Student: An exposed phenylalanine sits on a helix of our target, an archease domain-containing protein from Ignavibacteria. How does the 66-residue minibinder meet it?

Target: MSWEYNFLDHTADIAVDIKADTLDELFMASAYSWRDYISDDDNSFSSEKHLLDLSENNLEVLLVSFLSELNFLYQSESWMMDKVNSLIITEKNDSWNLNAEILGQSFNRKEMNLKTEIKAITYHQMEIKEQQGRFSTRIVFDI

Starting binder: MRFFSASSRDLRRAAFRLIQQFHQYKKFVKENGGNSEEFERFAEEVEILVEYTNNDRIRYIFDRLR

Predicted structure:
Amino acid sequence: MSWEYNFLDHTADIAVDIKADTLDELFMASAYSWRDYISDDDNSFSSEKHLLDLSENNLEVLLVSFLSELNFLYQSESWMMDKVNSLIITEKNDSWNLNAEILGQSFNRKEMNLKTEIKAITYHQMEIKEQQGRFSTRIVFDI
Amino acid sequence: MRFFSASSRDLRRAAFRLIQQFHQYKKFVKENGGNSEEFERFAEEVEILVEYTNNDRIRYIFDRLR
Repeated sequence: MSWEYNFLDHTADIAVDIKADTLDELFMASAYSWRDYISDDDNSFSSEKHLLDLSENNLEVLLVSFLSELNFLYQSESWMMDKVNSLIITEKNDSWNLNAEILGQSFNRKEMNLKTEIKAITYHQMEIKEQQGRFSTRIVFDI
Repeated sequence: MRFFSASSRDLRRAAFRLIQQFHQYKKFVKENGGNSEEFERFAEEVEILVEYTNNDRIRYIFDRLR
């Protein structure tokens, strides 16, 4: 026997595990995991700003809302985030708020070499945990 | 309702979010079964909102996912 191969389920969704020291960093890392998946392009001169102000009843819904907004800007508005310039998560009353400034640029879909598209950000297996001051979660992208 | 007072971008965002919800609903129904009348009502709601956007990109996004 000189060779073999084993097909993996390529229609399976993509999962990423995130770990961070702060909740703000957990959300930032999640955004960068999304960005890394959708494109290899380096747009180090991106200077177009979007300001985000999101409110949701819990952290998991807030994370999905945040990533879904990035996905909306990318798929619908042909604007791709490249950097999270600032991001703050706050808890107030019975809700969670995200305030962020993200940097990126508009692109021409005809001219971009895009890897794949993420059909949805899912709640599947998402549970934001805090253990000894560290935060973690899994994110499943529906591709 | 939010559709009539929203900016064009807000309308597109709402449509995009509803399309994703519909796609997740389709997957759920395929795996677990569902009510055909409810499914068609949801599909019609998405179609109406997509038409209101009058936007080729949103139309494309919906068409590839249904």

Tutor: That is target Phe72, surrounded by Arg9, Arg12, Arg13 and Phe16 of the binder's first helix. This helix continues to Lys27, near target Asp13 and Asp142, while the third helix lies by target Gln75, Glu117 and Lys119. All structures and binding effects here come from computation, not experiment. The starting design is our first reference.

Student: What do R12A, F16Y and R57M do?

Tutor: Predicted affinity falls sharply. Binder Tyr16 adds hydrogen bonds to target Asn71 and Gln75, but removing the arginines costs salt bridges to target Glu77 and Glu117. Those losses may outweigh the gain, though the tyrosine could also be at fault.

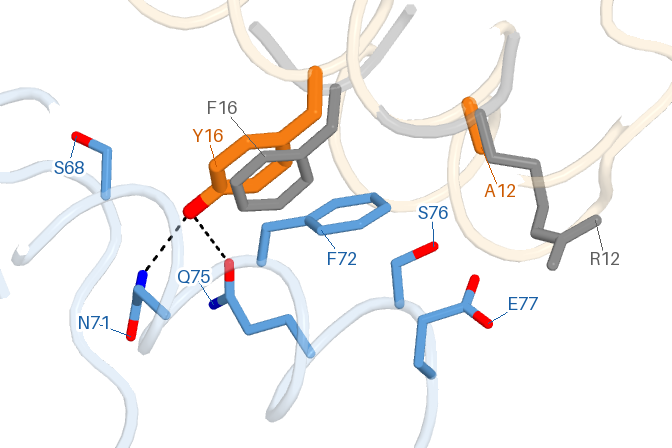
F16Y and R12A near target Asn71, Phe72, Gln75 and Glu77, with old side chains gray, new ones orange and target residues blue. In every panel, a dashed line is a polar contact in that particular model; the discussion ignores those that don't recur across predictions.

Student: How about R13L with R64N?

Tutor: They are expected to hurt. Binder Leu13 still touches target Phe72 but cannot pair with Glu69. In the third helix, the shorter Asn64 loses arginine's bonds to target Gln75 and Glu117.

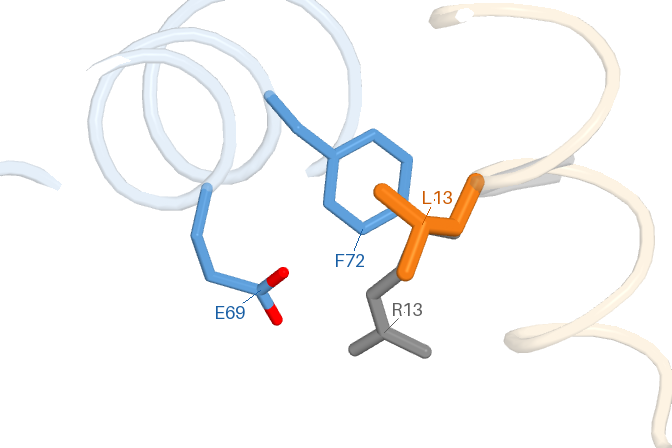
R13L beside target Glu69 and Phe72.

Student: And F16S with H23E?

Tutor: The predicted effect is strongly negative, and no reliable pose emerges. Binder Phe16 had rested against target Asn71, Phe72 and Gln75, while His23 hydrogen-bonded to Asp142. Serine probably leaves a gap, and glutamate may repel that aspartate.

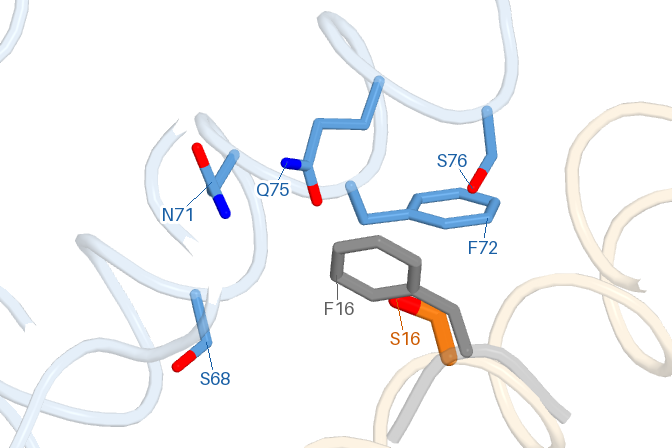
F16S near target Asn71, Phe72 and Gln75.

Student: What about R17L and I61F?

Tutor: They are predicted to weaken binding. Binder Leu17 gives up the salt bridge to target Glu69, and Phe61 keeps contact with Gln75 but loses Ser76. Binder Arg57 and Arg64 lose their bonds to target Glu117 and Gln75, respectively, perhaps crowded by the ring.

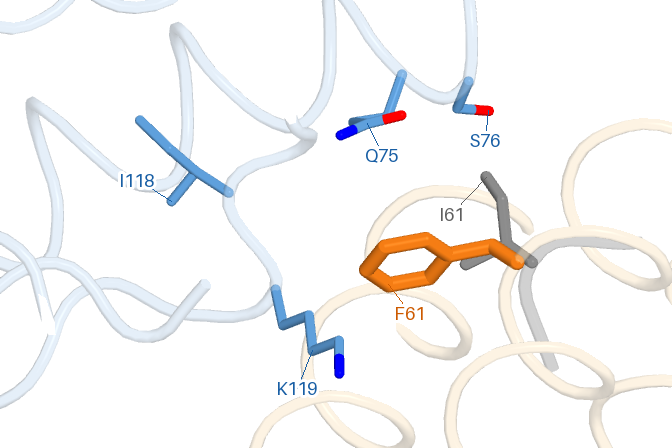
I61F near target Gln75, Ser76 and Lys119.

Student: Suppose we make Q20D, I58T and L65F?

Tutor: Predicted affinity falls. Binder positions 20 and 65 still meet target Ala120 and Lys119, and 58 still only grazes Ser76. Binder Gln24 slips off Ala120, but the contacts offer little explanation.

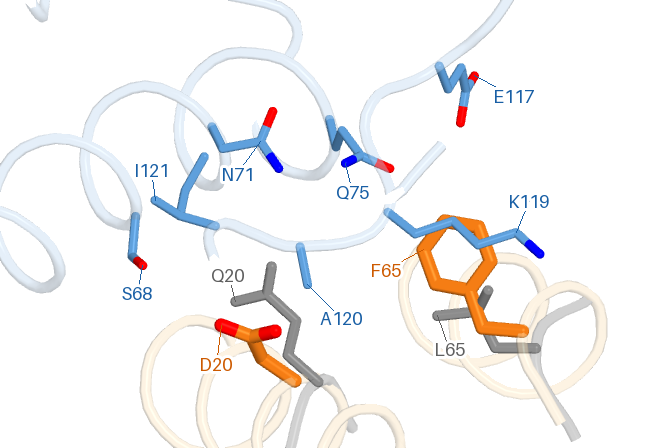
Q20D and L65F near target Lys119 and Ala120.

Student: What happens with R57Q, I58V and R64Q?

Tutor: This variant is expected to hurt. Binder Gln57 keeps the hydrogen bond to the backbone of target Gln75, Val58 stays marginal, and Gln64 finds no lasting partner. Both salt bridges to target Glu117 vanish, a plausible cause.

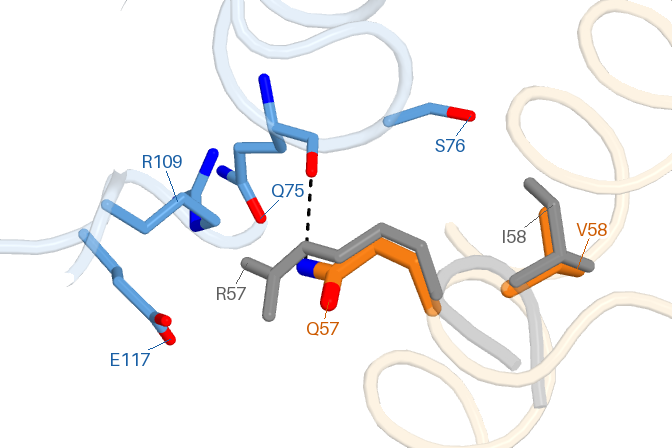
R57Q and I58V near target Gln75, Ser76, Arg109 and Glu117.

Student: And R12A paired with H23N?

Tutor: Predicted affinity falls steeply. Binder Ala12 touches target Phe72 but forfeits the Glu77 salt bridge, while Asn23 keeps the Asp142 hydrogen bond but leaves Lys119. Both variants with Ala12 fare badly, which suggests the arginine matters, without isolating it.

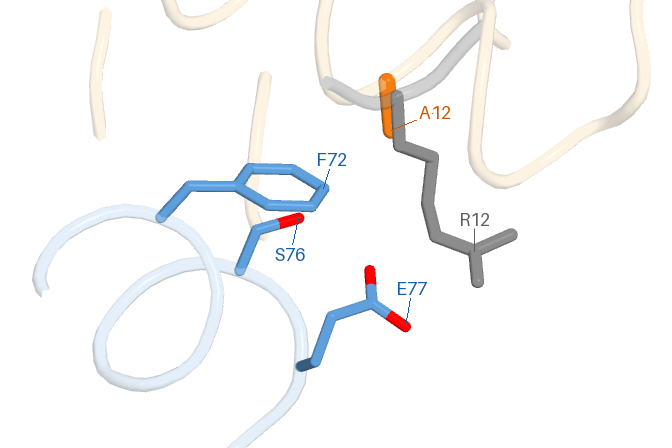
R12A near target Phe72 and Glu77.

Student: What do R9I and N35D give?

Tutor: The predicted effect is positive, so this becomes the reference. Binder Ile9 stays against target Phe72 and Glu77, despite losing arginine's His50 hydrogen bond and Glu77 salt bridge. A compact hydrophobic side chain may suit the aromatic ring, with Arg12 still available to the glutamate. Loop residue Asp35 makes no stable contact, but could contribute indirectly.

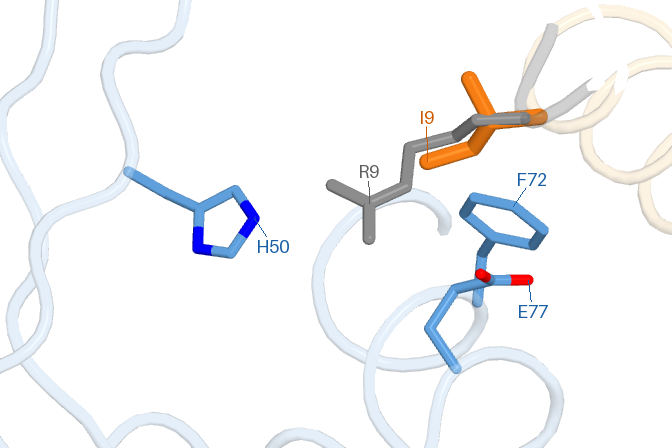
R9I near target His50, Phe72 and Glu77.

Student: On that reference, what about R17Y, Q20E and I61F?

Tutor: Together they are predicted to weaken binding. Binder position 17, which hydrogen-bonds to target Ser65 in this reference, switches to Ser68 and Glu69. Binder Glu20 trades contact with Ala120 for a hydrogen bond to Ser68, and Phe61 leaves Gln75 and Ser76 for Lys119. The new bonds apparently do not offset the displaced packing.

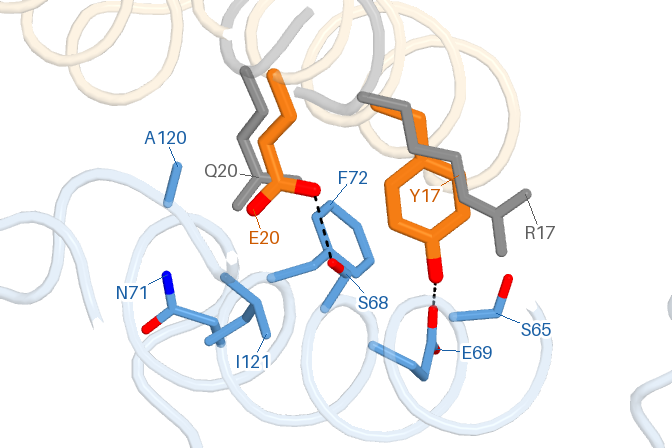
Q20E and R17Y near target Ser65, Ser68, Glu69 and Ala120.

Student: How do R17Q and K27R fare?

Tutor: Predicted affinity is essentially unchanged, and the reference stays. Binder Gln17 drops the bond to target Ser65, while Arg27 preserves lysine's salt bridges to Asp13 and Asp142. Either positive side chain seems to suit that acidic pair.

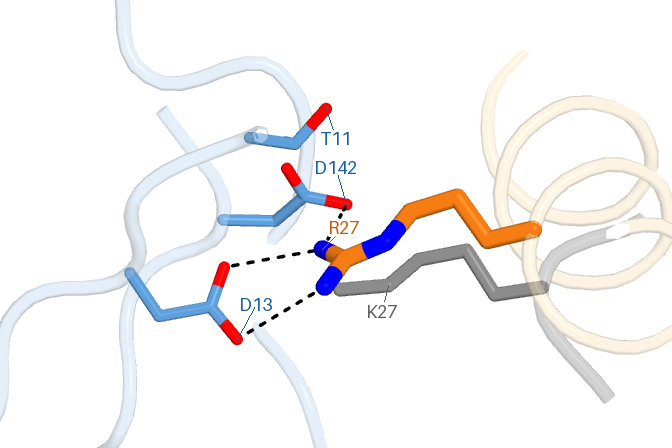
K27R beside target Asp13 and Asp142.

Student: And R2N, Q20E and Q24L?

Tutor: Predicted affinity rises, and all three join Ile9 and Asp35 in the reference. Binder Glu20 hydrogen-bonds to target Ser68, this time keeping contact with Ala120. Binder Leu24 settles against that small nonpolar residue, which glutamine only brushed in the previous reference. Asn2, in a loop, has no regular partner. The added bond and packing may both help, though the earlier Glu20 variant shows that this bond guarantees nothing.

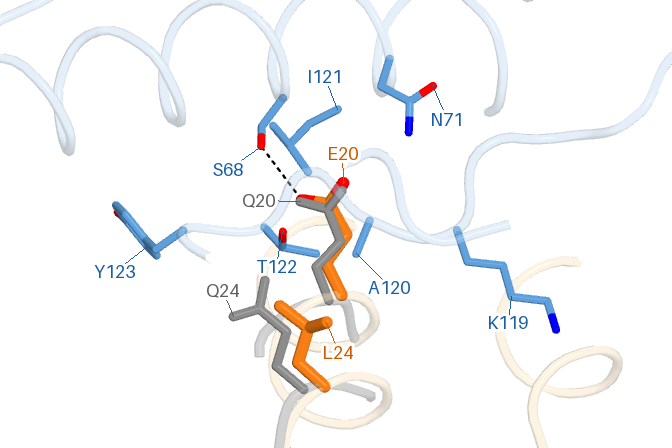
Q20E and Q24L near target Ser68, Ala120 and Thr122.

Student: What about A14R and E47K?

Tutor: The predicted effect is about neutral, so neither is kept. These positions, in the binder's first and second helices, make no sustained target contact before or after. Binder Arg57 loses its salt bridge to target Glu117 with little apparent cost.

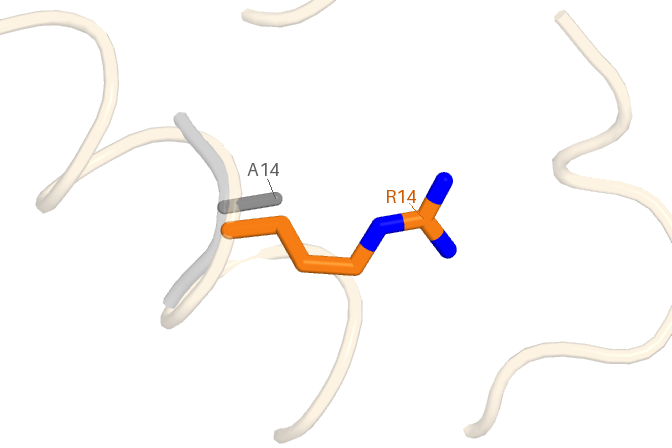
A14R, with no target residue close enough to draw.

Student: What comes of R13K, F16P and R17E?

Tutor: They are expected to hurt badly, and the pose becomes uncertain. Proline removes the binder's ring beside target Phe72 and probably disrupts the helix. Binder Arg13 and Arg17 both paired with target Glu69 in the reference; lysine keeps the charge, but glutamate reverses it.

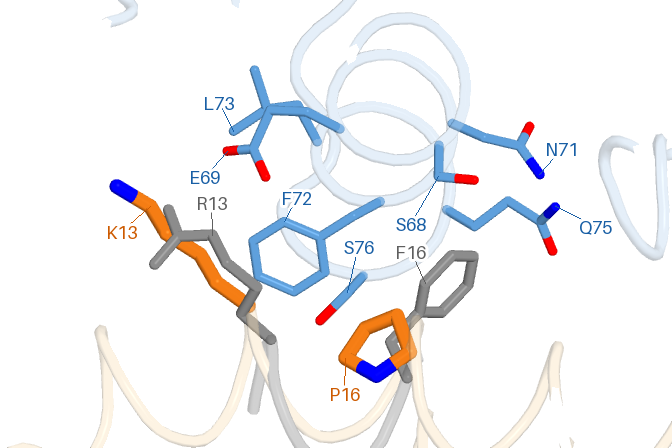
F16P and R13K, laid onto the earlier design's pose, near target Glu69, Phe72 and Gln75.

Student: How do R17L and I61F behave on the current reference?

Tutor: Predicted affinity falls, here by a large margin. Binder Leu17 again loses target Glu69, and Phe61 exchanges Ser76 for Lys119. The same bonds from binder Arg57 and Arg64 disappear. Every variant with Phe61 does worse, although each also changes position 17.

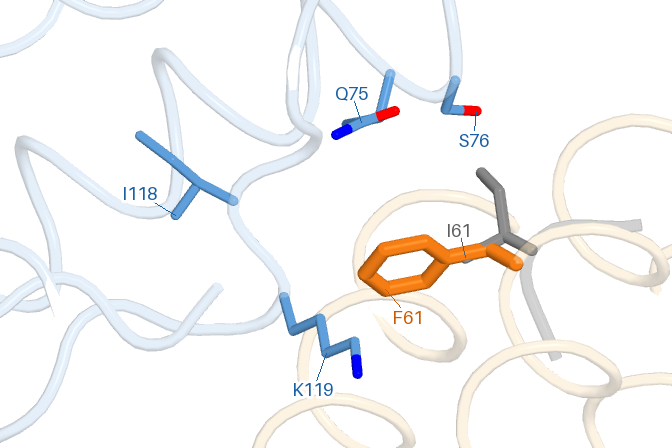
I61F beside target Gln75, Ser76 and Lys119.

Student: And R12L, R13Y and R64S?

Tutor: They are predicted to weaken binding greatly, with no trustworthy pose to inspect. The binder's arginines had paired with target Glu77, Glu69 and Glu117, respectively, and none of the replacements supplies that charge.

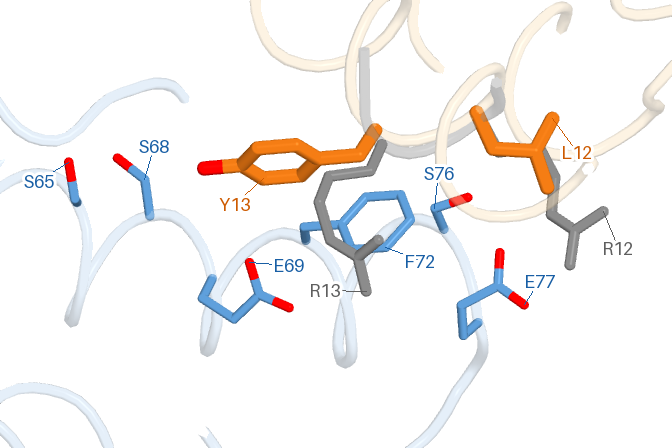
R13Y and R12L near target Glu69, Phe72 and Glu77.

Student: What about R12K, R13W and R17Y?

Tutor: The predicted effect is heavily negative, again without a dependable pose. Binder Lys12 remains positive, but target Glu69 loses both arginine partners, and the bulky rings may fit poorly near Phe72.

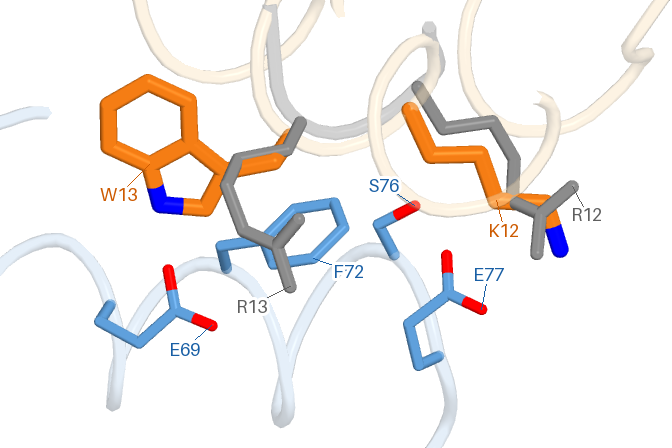
R13W and R12K, laid onto the earlier design's pose, near target Glu69, Phe72 and Glu77.

Student: Which design is best overall?

Tutor: The reference carrying R2N, R9I, Q20E, Q24L and N35D. It is predicted to bind more strongly than the start, with a confidently modelled interface.

Its sequence: MNFFSASSIDLRRAAFRLIEQFHLYKKFVKENGGDSEEFERFAEEVEILVEYTNNDRIRYIFDRLR

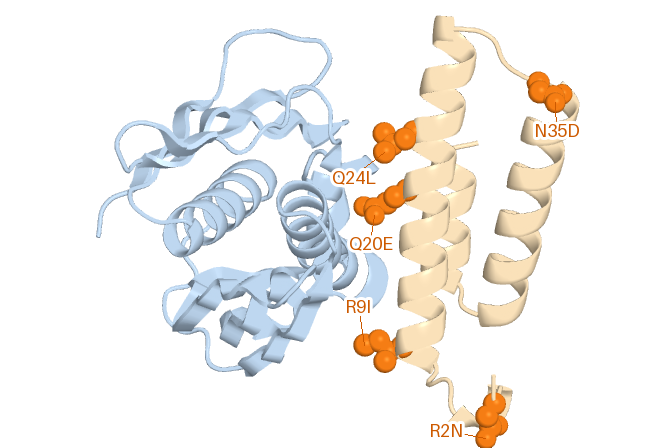
The whole final complex, with the target pale blue, the binder pale orange and side chains that differ from the start as orange spheres.

Student: So what does this target want?

Tutor: The predictions favor hydrophobic cover for target Phe72 from binder Ile9 and Phe16, bordered by Arg12 and Arg13 reaching target Glu77 and Glu69. Binder Arg17 can also pair with Glu69 but seems less essential. Further along, they favor binder Glu20 bonding to target Ser68, Leu24 against Ala120, His23 by Lys119 and Asp142, and lysine or arginine at 27 for the aspartates. The third helix does best with Ile61 between Arg57 and Arg64, facing target Gln75, Ser76 and Glu117.

Since the edits came in groups, individual preferences are inferences. They argue against stripping the arginines at binder positions 12, 13 and 64, putting serine or proline at 16, or placing a bulky ring at 61.